# Side-chain substitutions in a nanobody designed against a prefoldin subunit

The starting design is a 116-residue nanobody that sits against helices of its target, a subunit of tubulin prefoldin from Kickxellaceae.

Target sequence: MADDGGAAQQTISIEDLPLAQLQNIKSQLEAEINELTGAFTQIKQAQAAFRECKRCIDALTPESQDKTVMVPLSNSLYVPGKIANVDSVVVDIGTGYYVEKSKKDAGAYYDRKIDYVQDNAKRIQETVEKKQASYCGLLEVMQHKISQQQQQQQQQQQHRAGTTPAASAA

Starting nanobody: QLQLVESGGGLVQAGGSLRLSCTASGSVANMGWFRQGPGKEREFVAVIFIFFDSTYYVDSVKGRFTISRDNAKNTLYLQMNSLKSEDTAVYYCAAQTAGSLSNWYWGKGTRVTVSS

In silico complex, binder last:
């Protein structure tokens, strides 16, 4: 790095890297794949929440007017309530802000959120798939290098034993 | 400890087909197949990454081998078509568990012999 603007290192094939450096790259790929998989999971959980909100909006019909619902005052305490207006909802748009929207506008809002989250999830999945392909290629290269090192060490030991067997056998 | 049991190996004529199976005794994050031919090093063949249901194959088997999984049976399959003599090897099922992708667990292997 310090004596070369990085051009020679950036043109070096993964097959030419030392095994210790390959092990470091493998560990970094594993960590990156795990991190991105966790991010994907969080994004899919948010998408599921938006889909549930959309489902709830779609379930509001004229037949829902004046139906009794259980309204939570806390996690353990509910009171009965009635749906007074089936044509609008109050949407939590983030960071403590709530906005009244028509049923139509709230539906469109959640559709846009679902699509946006899906696009992000797709990009993460594509990145993970590229890293997984690199990981598999790395596994193949590392196994080849381990076998080469073992063969070279065995051949060197056989040559040393072959050049000094008279001292041992005698 | 995770156990992997392979089956389905045997003798088959060139151009033929064979299906390998591998059942895992516990939860796995990734499963795959490696093989070791006579006098050769163990080589990667195929893997399925279970979370995204994505697959990867070594170039020499693309289009001929298909890896798949039955989630209900926790069983991995390798469908091998258009078999060639160079596919002769002991095939090993391999798996990784969640939380540690640095360790592969191995089965005992199943022998596939392709005759001309």
């Amino acid at each position: 790095m310090a004596d070369d603007g990085g051009a020679a290192q950036q043109t070096i094939s993964i097959e030419d890297l030392p095994l210790a450096q390959l092990q470091n790259i493998k560990s970094q790929l594993e960590a990156e794949i795990n991190e991105l998989t966790g991010a994907f999971t969080q994004i899919k959980q948010a998408q599921a929440a938006f889909r549930e909100c959309k489902r709830c909006i779609d379930a509001l019909t004229p037949e829902s007017q004046d139906k009794t619902v259980m309204v939570p005052l806390s996690n353990s305490l509910y009171v009965p309530g009635k749906i007074a207006n089936v044509d609008s909802v109050v949407v939590d748009i983030g960071t403590g802000y709530y906005v009244e929207k028509s049923k139509k506008d709230a539906g469109a809002y959640y559709d846009r959120k679902i699509d946006y989250v899906q696009d992000n999830a797709k990009r993460i999945q594509e990145t993970v798939e590229k890293k997984q392909a690199s990981y598999c290629g790395l596994l193949e290269v590392m196994q080849h290098k381990i076998s080469q090192q073992q063969q070279q060490q065995q051949q060197q030991q056989q040559h040393r034993a072959g050049t000094t067997p008279a001292a041992s056998a005698a | 400890q995770l156990q992997l049991v392979e089956s389905g190996g045997g003798l088959v004529q060139a151009g033929g087909s064979l299906r390998l199976s591998c059942t895992a005794s516990g939860s796995v994050a990734n499963m795959g197949w490696f093989r070791q031919g006579p006098g050769k090093e163990r080589e990667f063949v195929a893997v399925i990454f279970i979370f995204f249901d994505s697959t990867y194959y070594v170039d020499s088997v693309k289009g001929r081998f298909t890896i798949s999984r039955d989630n209900a049976k926790n069983t991995l399959y390798l469908q091998m078509n258009s078999l060639k003599s160079e596919d002769t090897a002991v095939y090993y099922c391999a798996a990784q568990t969640a939380g540690s992708l640095s360790n592969w667990y191995w089965g005992k292997g199943t022998r596939v012999t392709v005759s001309s």

Nothing here is measured: the structures are computed, and each effect on binding is a judgment drawn from the predicted interface. Residues are numbered sequentially, not by an antibody scheme.

In the binder's second binding loop, CDR2, Phe49 rests on target Gln132 and Cys136, Phe51 on Thr37 and Phe40, and Phe52 on Phe40, Gln125 and Val128, while Ser54 hydrogen-bonds to Gln132. From the flanking framework, Phe44 meets target Cys136, Tyr56 covers Ala133 and Cys136, and Val58 touches Glu140. In CDR3, Gln96 hydrogen-bonds to target Tyr135 and Leu101 lies against Glu30.

## 1. W104Y

W104Y is predicted to weaken binding greatly. Binder Trp104, in CDR3, only grazes target Tyr135, yet with tyrosine the nanobody cannot be placed reliably. So light a contact does not explain the loss.

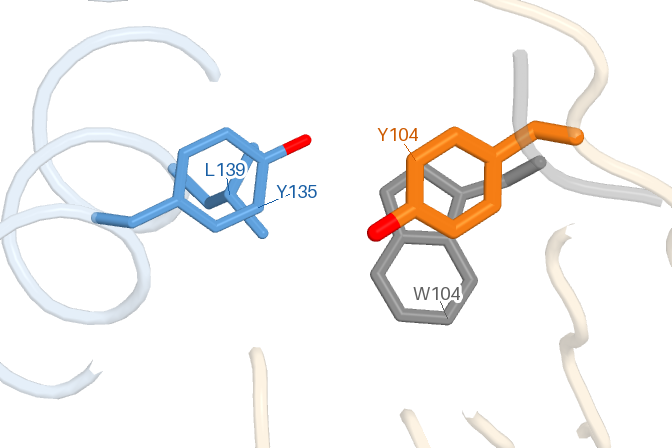
W104Y is overlaid on the earlier pose near target Tyr135 and Leu139, with the old side chain gray, the new one orange and target residues blue. In every panel, a dashed line is a polar contact in that particular model; a bond that most other predictions lack is treated as absent in the text.

## 2. I50L, S100N and S102G

With I50L, S100N and S102G together, predicted binding is stronger, and this becomes the best design so far. Binder positions 50 and 100 have no lasting target contact before or after. Ser102 brushes target Lys26 and Glu30, and Gly102 only Glu30. Elsewhere, binder Leu101 gains contact with target Asn34, while Ser54 loses its hydrogen bond to Gln132. CDR3 may settle differently, but no single substitution can be credited.

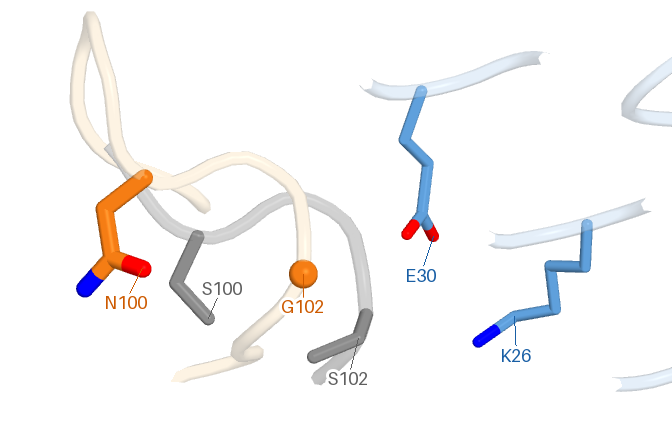
S102G and S100N are shown with target Lys26 and Glu30.

## 3. Y56R

Y56R is computed to be unfavorable and is dropped. In the best design so far, binder Tyr56 hydrogen-bonds to the backbone of target Glu129 and lies across Gln132, Ala133 and Cys136. Arginine retains only Ala133 and Cys136, suggesting that a flat ring tipped with a hydroxyl fits this helix better than a flexible, charged chain.

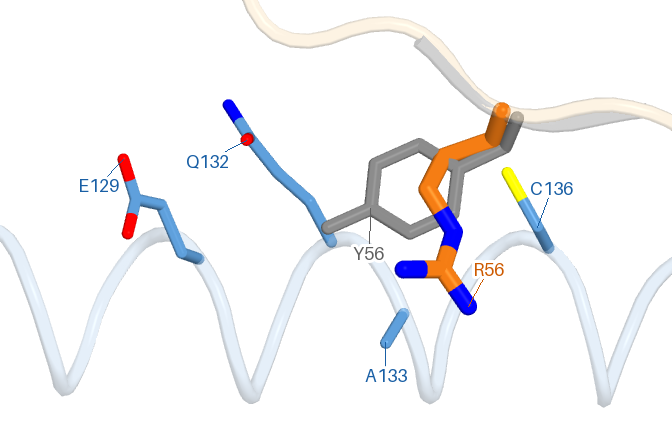
Y56R is shown with target Glu129, Gln132, Ala133 and Cys136.

## 4. F51L

F51L is expected to enhance affinity and is carried forward. Leucine contacts target Thr37 and Phe40 as phenylalanine does, and neighboring binder Phe52 now also reaches target Glu129. The smaller hydrophobic side chain may cover the same patch while leaving its neighbor room to settle.

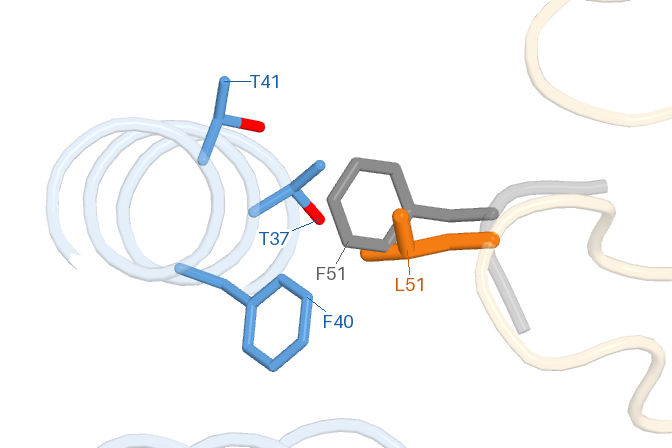
F51L is shown with target Thr37, Phe40 and Thr41.

## 5. L51H

Predicted binding is weaker with L51H, so leucine stays. Histidine keeps target Thr37 but loses Phe40. Binder Phe52 trades target Glu129 for Thr37 and gains a backbone hydrogen bond to Gln125, and binder Ser54 bonds to Gln132 again. These polar gains apparently do not repay the lost hydrophobic contact with Phe40.

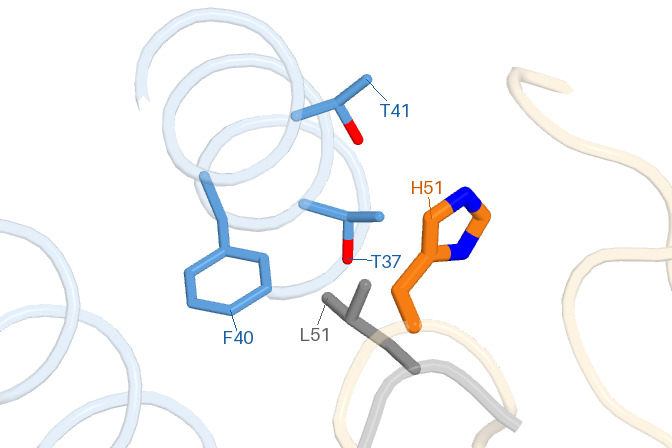
L51H is shown with target Thr37, Phe40 and Thr41.

## 6. L51Y, F52L and G102E

Combining L51Y, F52L and G102E is predicted to destabilize the complex severely. Beforehand, binder Leu51 and Phe52 share target Phe40, and Gly102 skims Glu30; afterward, the binding arrangement is uncertain. Reshaped packing around Phe40 or repulsion between binder Glu102 and target Glu30 could be responsible, but this round cannot separate them.

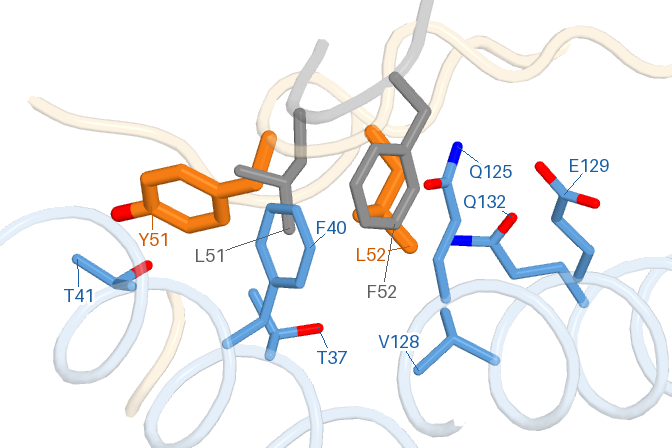
F52L and L51Y are shown with target residues including Thr37, Phe40, Gln125 and Val128.

## 7. G99S

G99S is expected to reduce affinity sharply. Binder Gly99 makes a backbone hydrogen bond to target Asn34, whereas serine holds no consistent contact, and binder Phe52 also loses target Glu129. Glycine adopts backbone angles that other residues tolerate poorly, which may be what lets CDR3 approach Asn34.

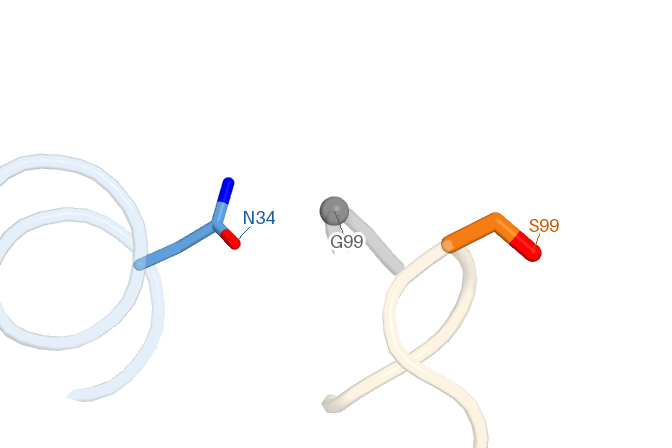
G99S is shown with target Asn34.

## 8. L101K

L101K makes predicted binding far weaker. Binder Leu101 nestles against target Glu30, Ile33 and Asn34, while the lysine variant finds no dependable placement. Although lysine could in principle pair with Glu30, the site seems to favor a branched, nonpolar group beside Ile33.

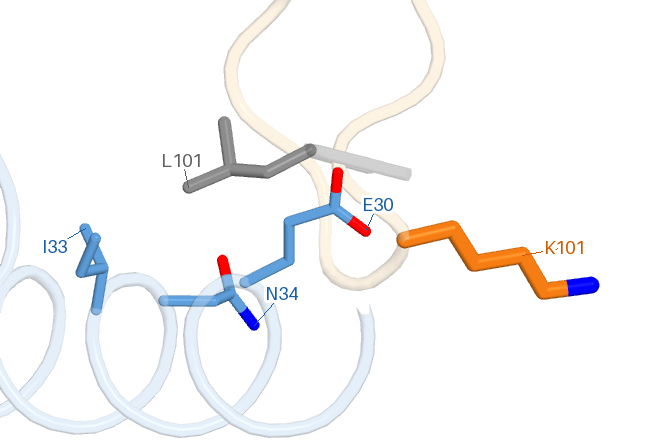
L101K is overlaid on the earlier pose with target Glu30, Ile33 and Asn34.

## 9. A98S

A98S leaves predicted binding essentially unchanged and is not retained. Binder Ala98 lightly touches target Asn34, and serine makes no persistent contact. The added hydroxyl appears to have little to gain or disturb at this edge of the interface.

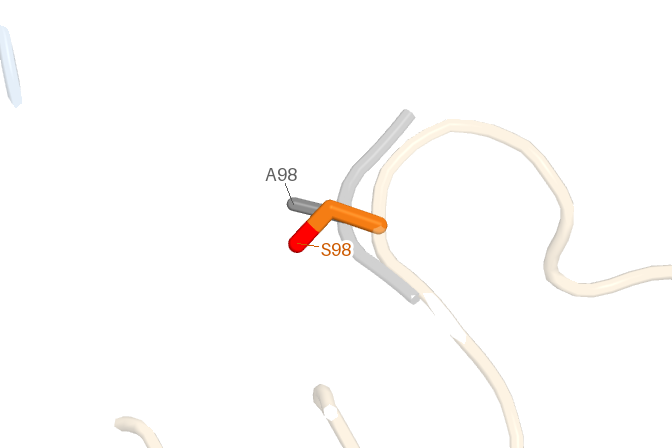
A98S is shown with no target residue near enough to draw.

## 10. Q96N

Q96N is predicted to stabilize the complex, giving a new best design so far. By this stage binder Gln96 only grazes target Tyr135, and the shorter asparagine has no regular target contact. Binder Leu101 now reaches Tyr135 and exchanges its packing against Asn34 for a backbone hydrogen bond, while binder Asp59 gains contact with target Glu140. The benefit therefore looks indirect, perhaps because the shorter side chain makes room for Leu101.

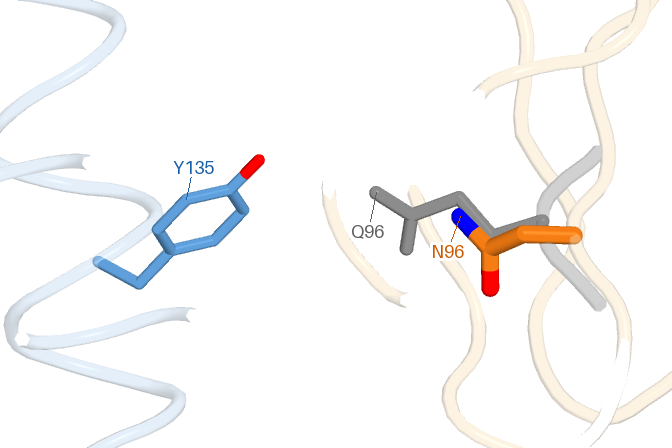
Q96N is shown with target Tyr135.

## 11. F49S, L51K and S54R

The set F49S, L51K and S54R is computed to be highly unfavorable. Binder Phe49 ordinarily covers target Gln132 and Cys136, Leu51 covers Thr37 and Phe40, and Ser54 skims Glu129 and Gln132. The variant has no well-defined position on the target. Removing nonpolar surface while adding positive charges is a plausible cause, though each substitution's share is unknown.

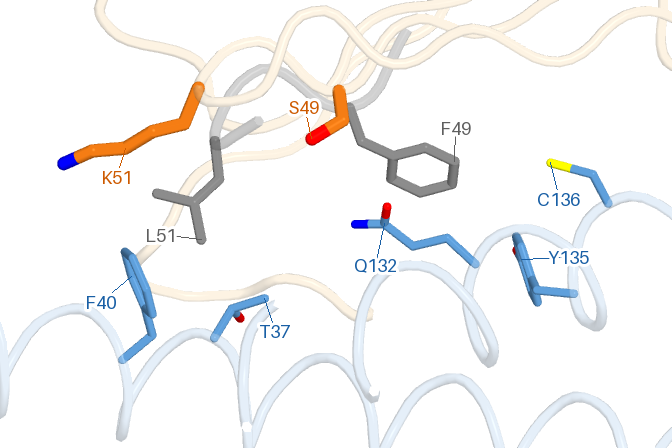
L51K and F49S are overlaid on the earlier pose with target Thr37, Phe40, Gln132, Tyr135 and Cys136.

## 12. Y56S, L101Q and G102R

Predicted binding is much weaker with Y56S, L101Q and G102R. They replace binder Tyr56, which spans target Glu129 to Cys136; Leu101, which meets Glu30, Ile33, Asn34 and Tyr135; and Gly102, which brushes Glu30. No reliable arrangement emerges. Lost packing would agree with rounds 3 and 8, but the effects cannot be assigned individually.

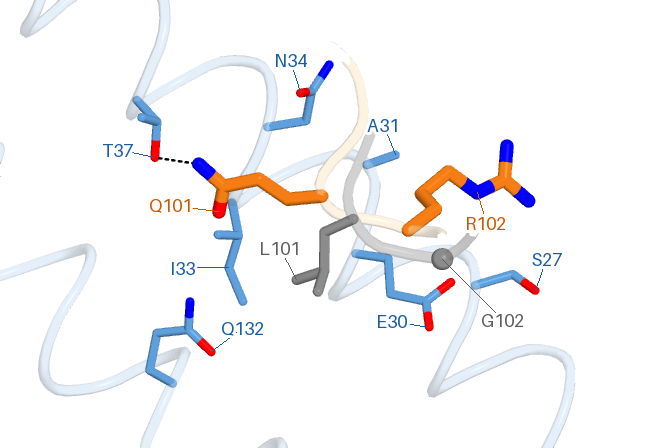
L101Q and G102R are shown with target residues including Glu30, Ile33 and Asn34.

## 13. N100S

Restoring the original serine with N100S has little effect on predicted binding, and Asn100 stays. Serine turns a marginal contact with target Asn34 into a backbone hydrogen bond, while binder Glu41 loses contact with target Ile146. These changes may offset each other, or both may matter little.

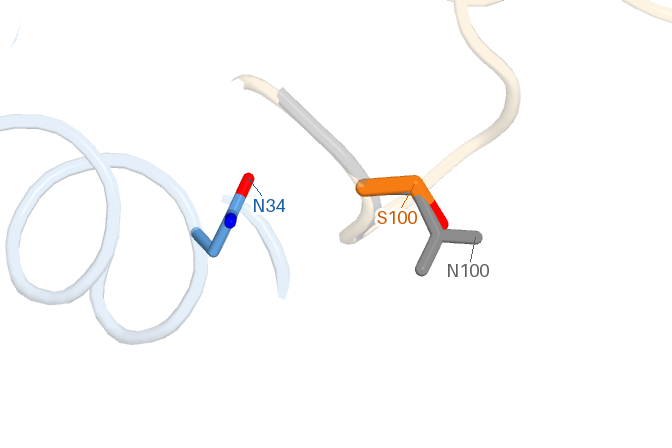
N100S is shown with target Asn34.

## 14. F52R

A large reduction in affinity is expected from F52R. Binder Phe52 sits among target Phe40, Gln125, Val128 and Glu129, and with arginine the complex is no longer modelled with confidence. The ring bridges two helices, and a charged group is probably costly to bury beside Phe40 and Val128.

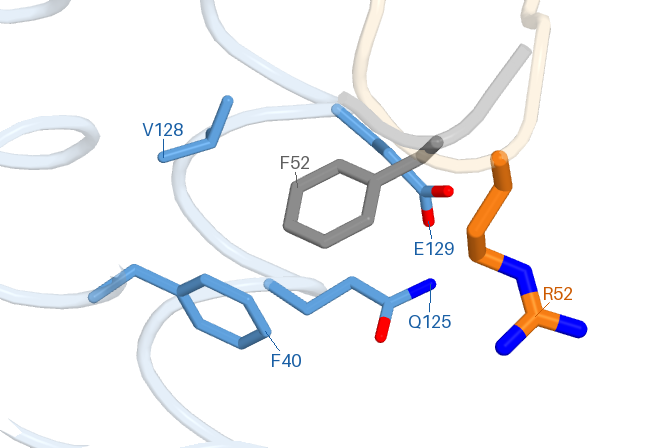
F52R is overlaid on the earlier pose with target Phe40, Gln125, Val128 and Glu129.

## 15. N100T

N100T is computed to be roughly neutral and is not adopted. Like serine, threonine forms a backbone hydrogen bond to target Asn34, which binder Asn100 only brushes. The position seems to accept small polar residues about equally, with or without that bond.

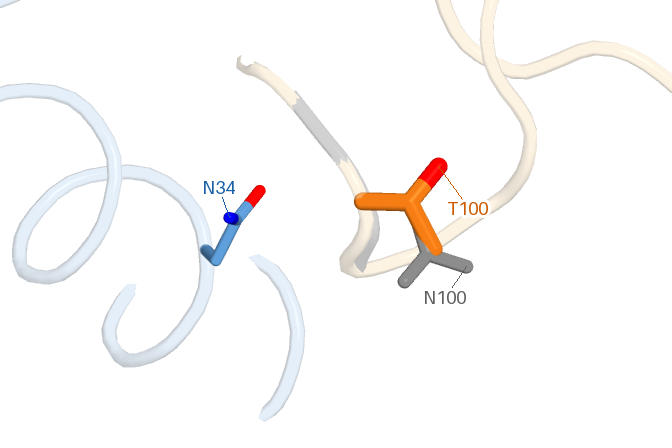
N100T is shown with target Asn34.

## The final design

The best design overall comes from round 10 and carries I50L, F51L, Q96N, S100N and S102G. Its predicted binding is far stronger than that of the starting design, and its interface is modelled with confidence.

Final nanobody: QLQLVESGGGLVQAGGSLRLSCTASGSVANMGWFRQGPGKEREFVAVIFLLFDSTYYVDSVKGRFTISRDNAKNTLYLQMNSLKSEDTAVYYCAANTAGNLGNWYWGKGTRVTVSS

Alongside the loops, the binder's framework lies along the target helix. Binder Glu41 contacts target Ile146 and hydrogen-bonds to Gln150, Glu43 meets Gln143, and Phe44 covers Cys136 and Leu139. Binder Val58 and Asp59 both touch target Glu140, with Asp59 making a backbone hydrogen bond despite the closeness of their like charges.

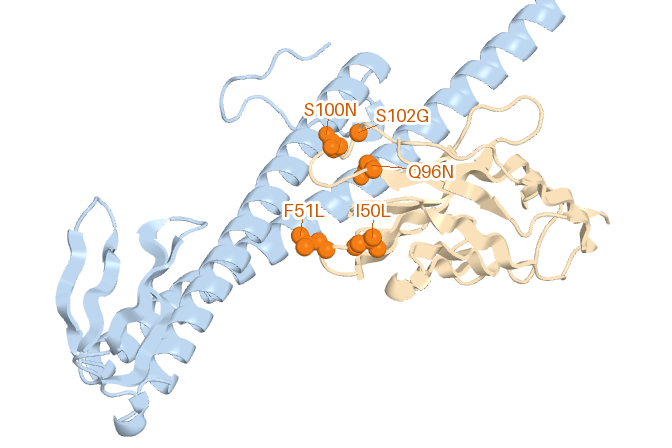
The final complex is shown with the target pale blue, the binder pale orange and side chains that differ from the start as orange spheres.

## What this target wants from a binder

The predictions favor aromatic and aliphatic side chains laid against the target's helices. Around target Phe40, they prefer leucine to phenylalanine or histidine at binder position 51, and phenylalanine to arginine at 52. Along target Glu129 to Cys136, binder Tyr56 supplies both a ring and a hydrogen bond. Binder Phe44 and Phe49 add packing nearby, although neither is tested alone.

In CDR3, the predictions favor nonpolar Leu101 against target Ile33 and Tyr135, glycine at binder position 99 beside target Asn34, and the shorter asparagine at binder position 96. They also favor keeping binder Trp104, despite its slight contact. Binder positions 98 and 100 tolerate the small polar residues tried.

The predictions disfavor positive charge at binder positions 52, 56 and 101, even though each lies beside a target glutamate. Extra hydrogen bonds do not by themselves improve predicted binding, and they appear to be a poor exchange for hydrophobic packing.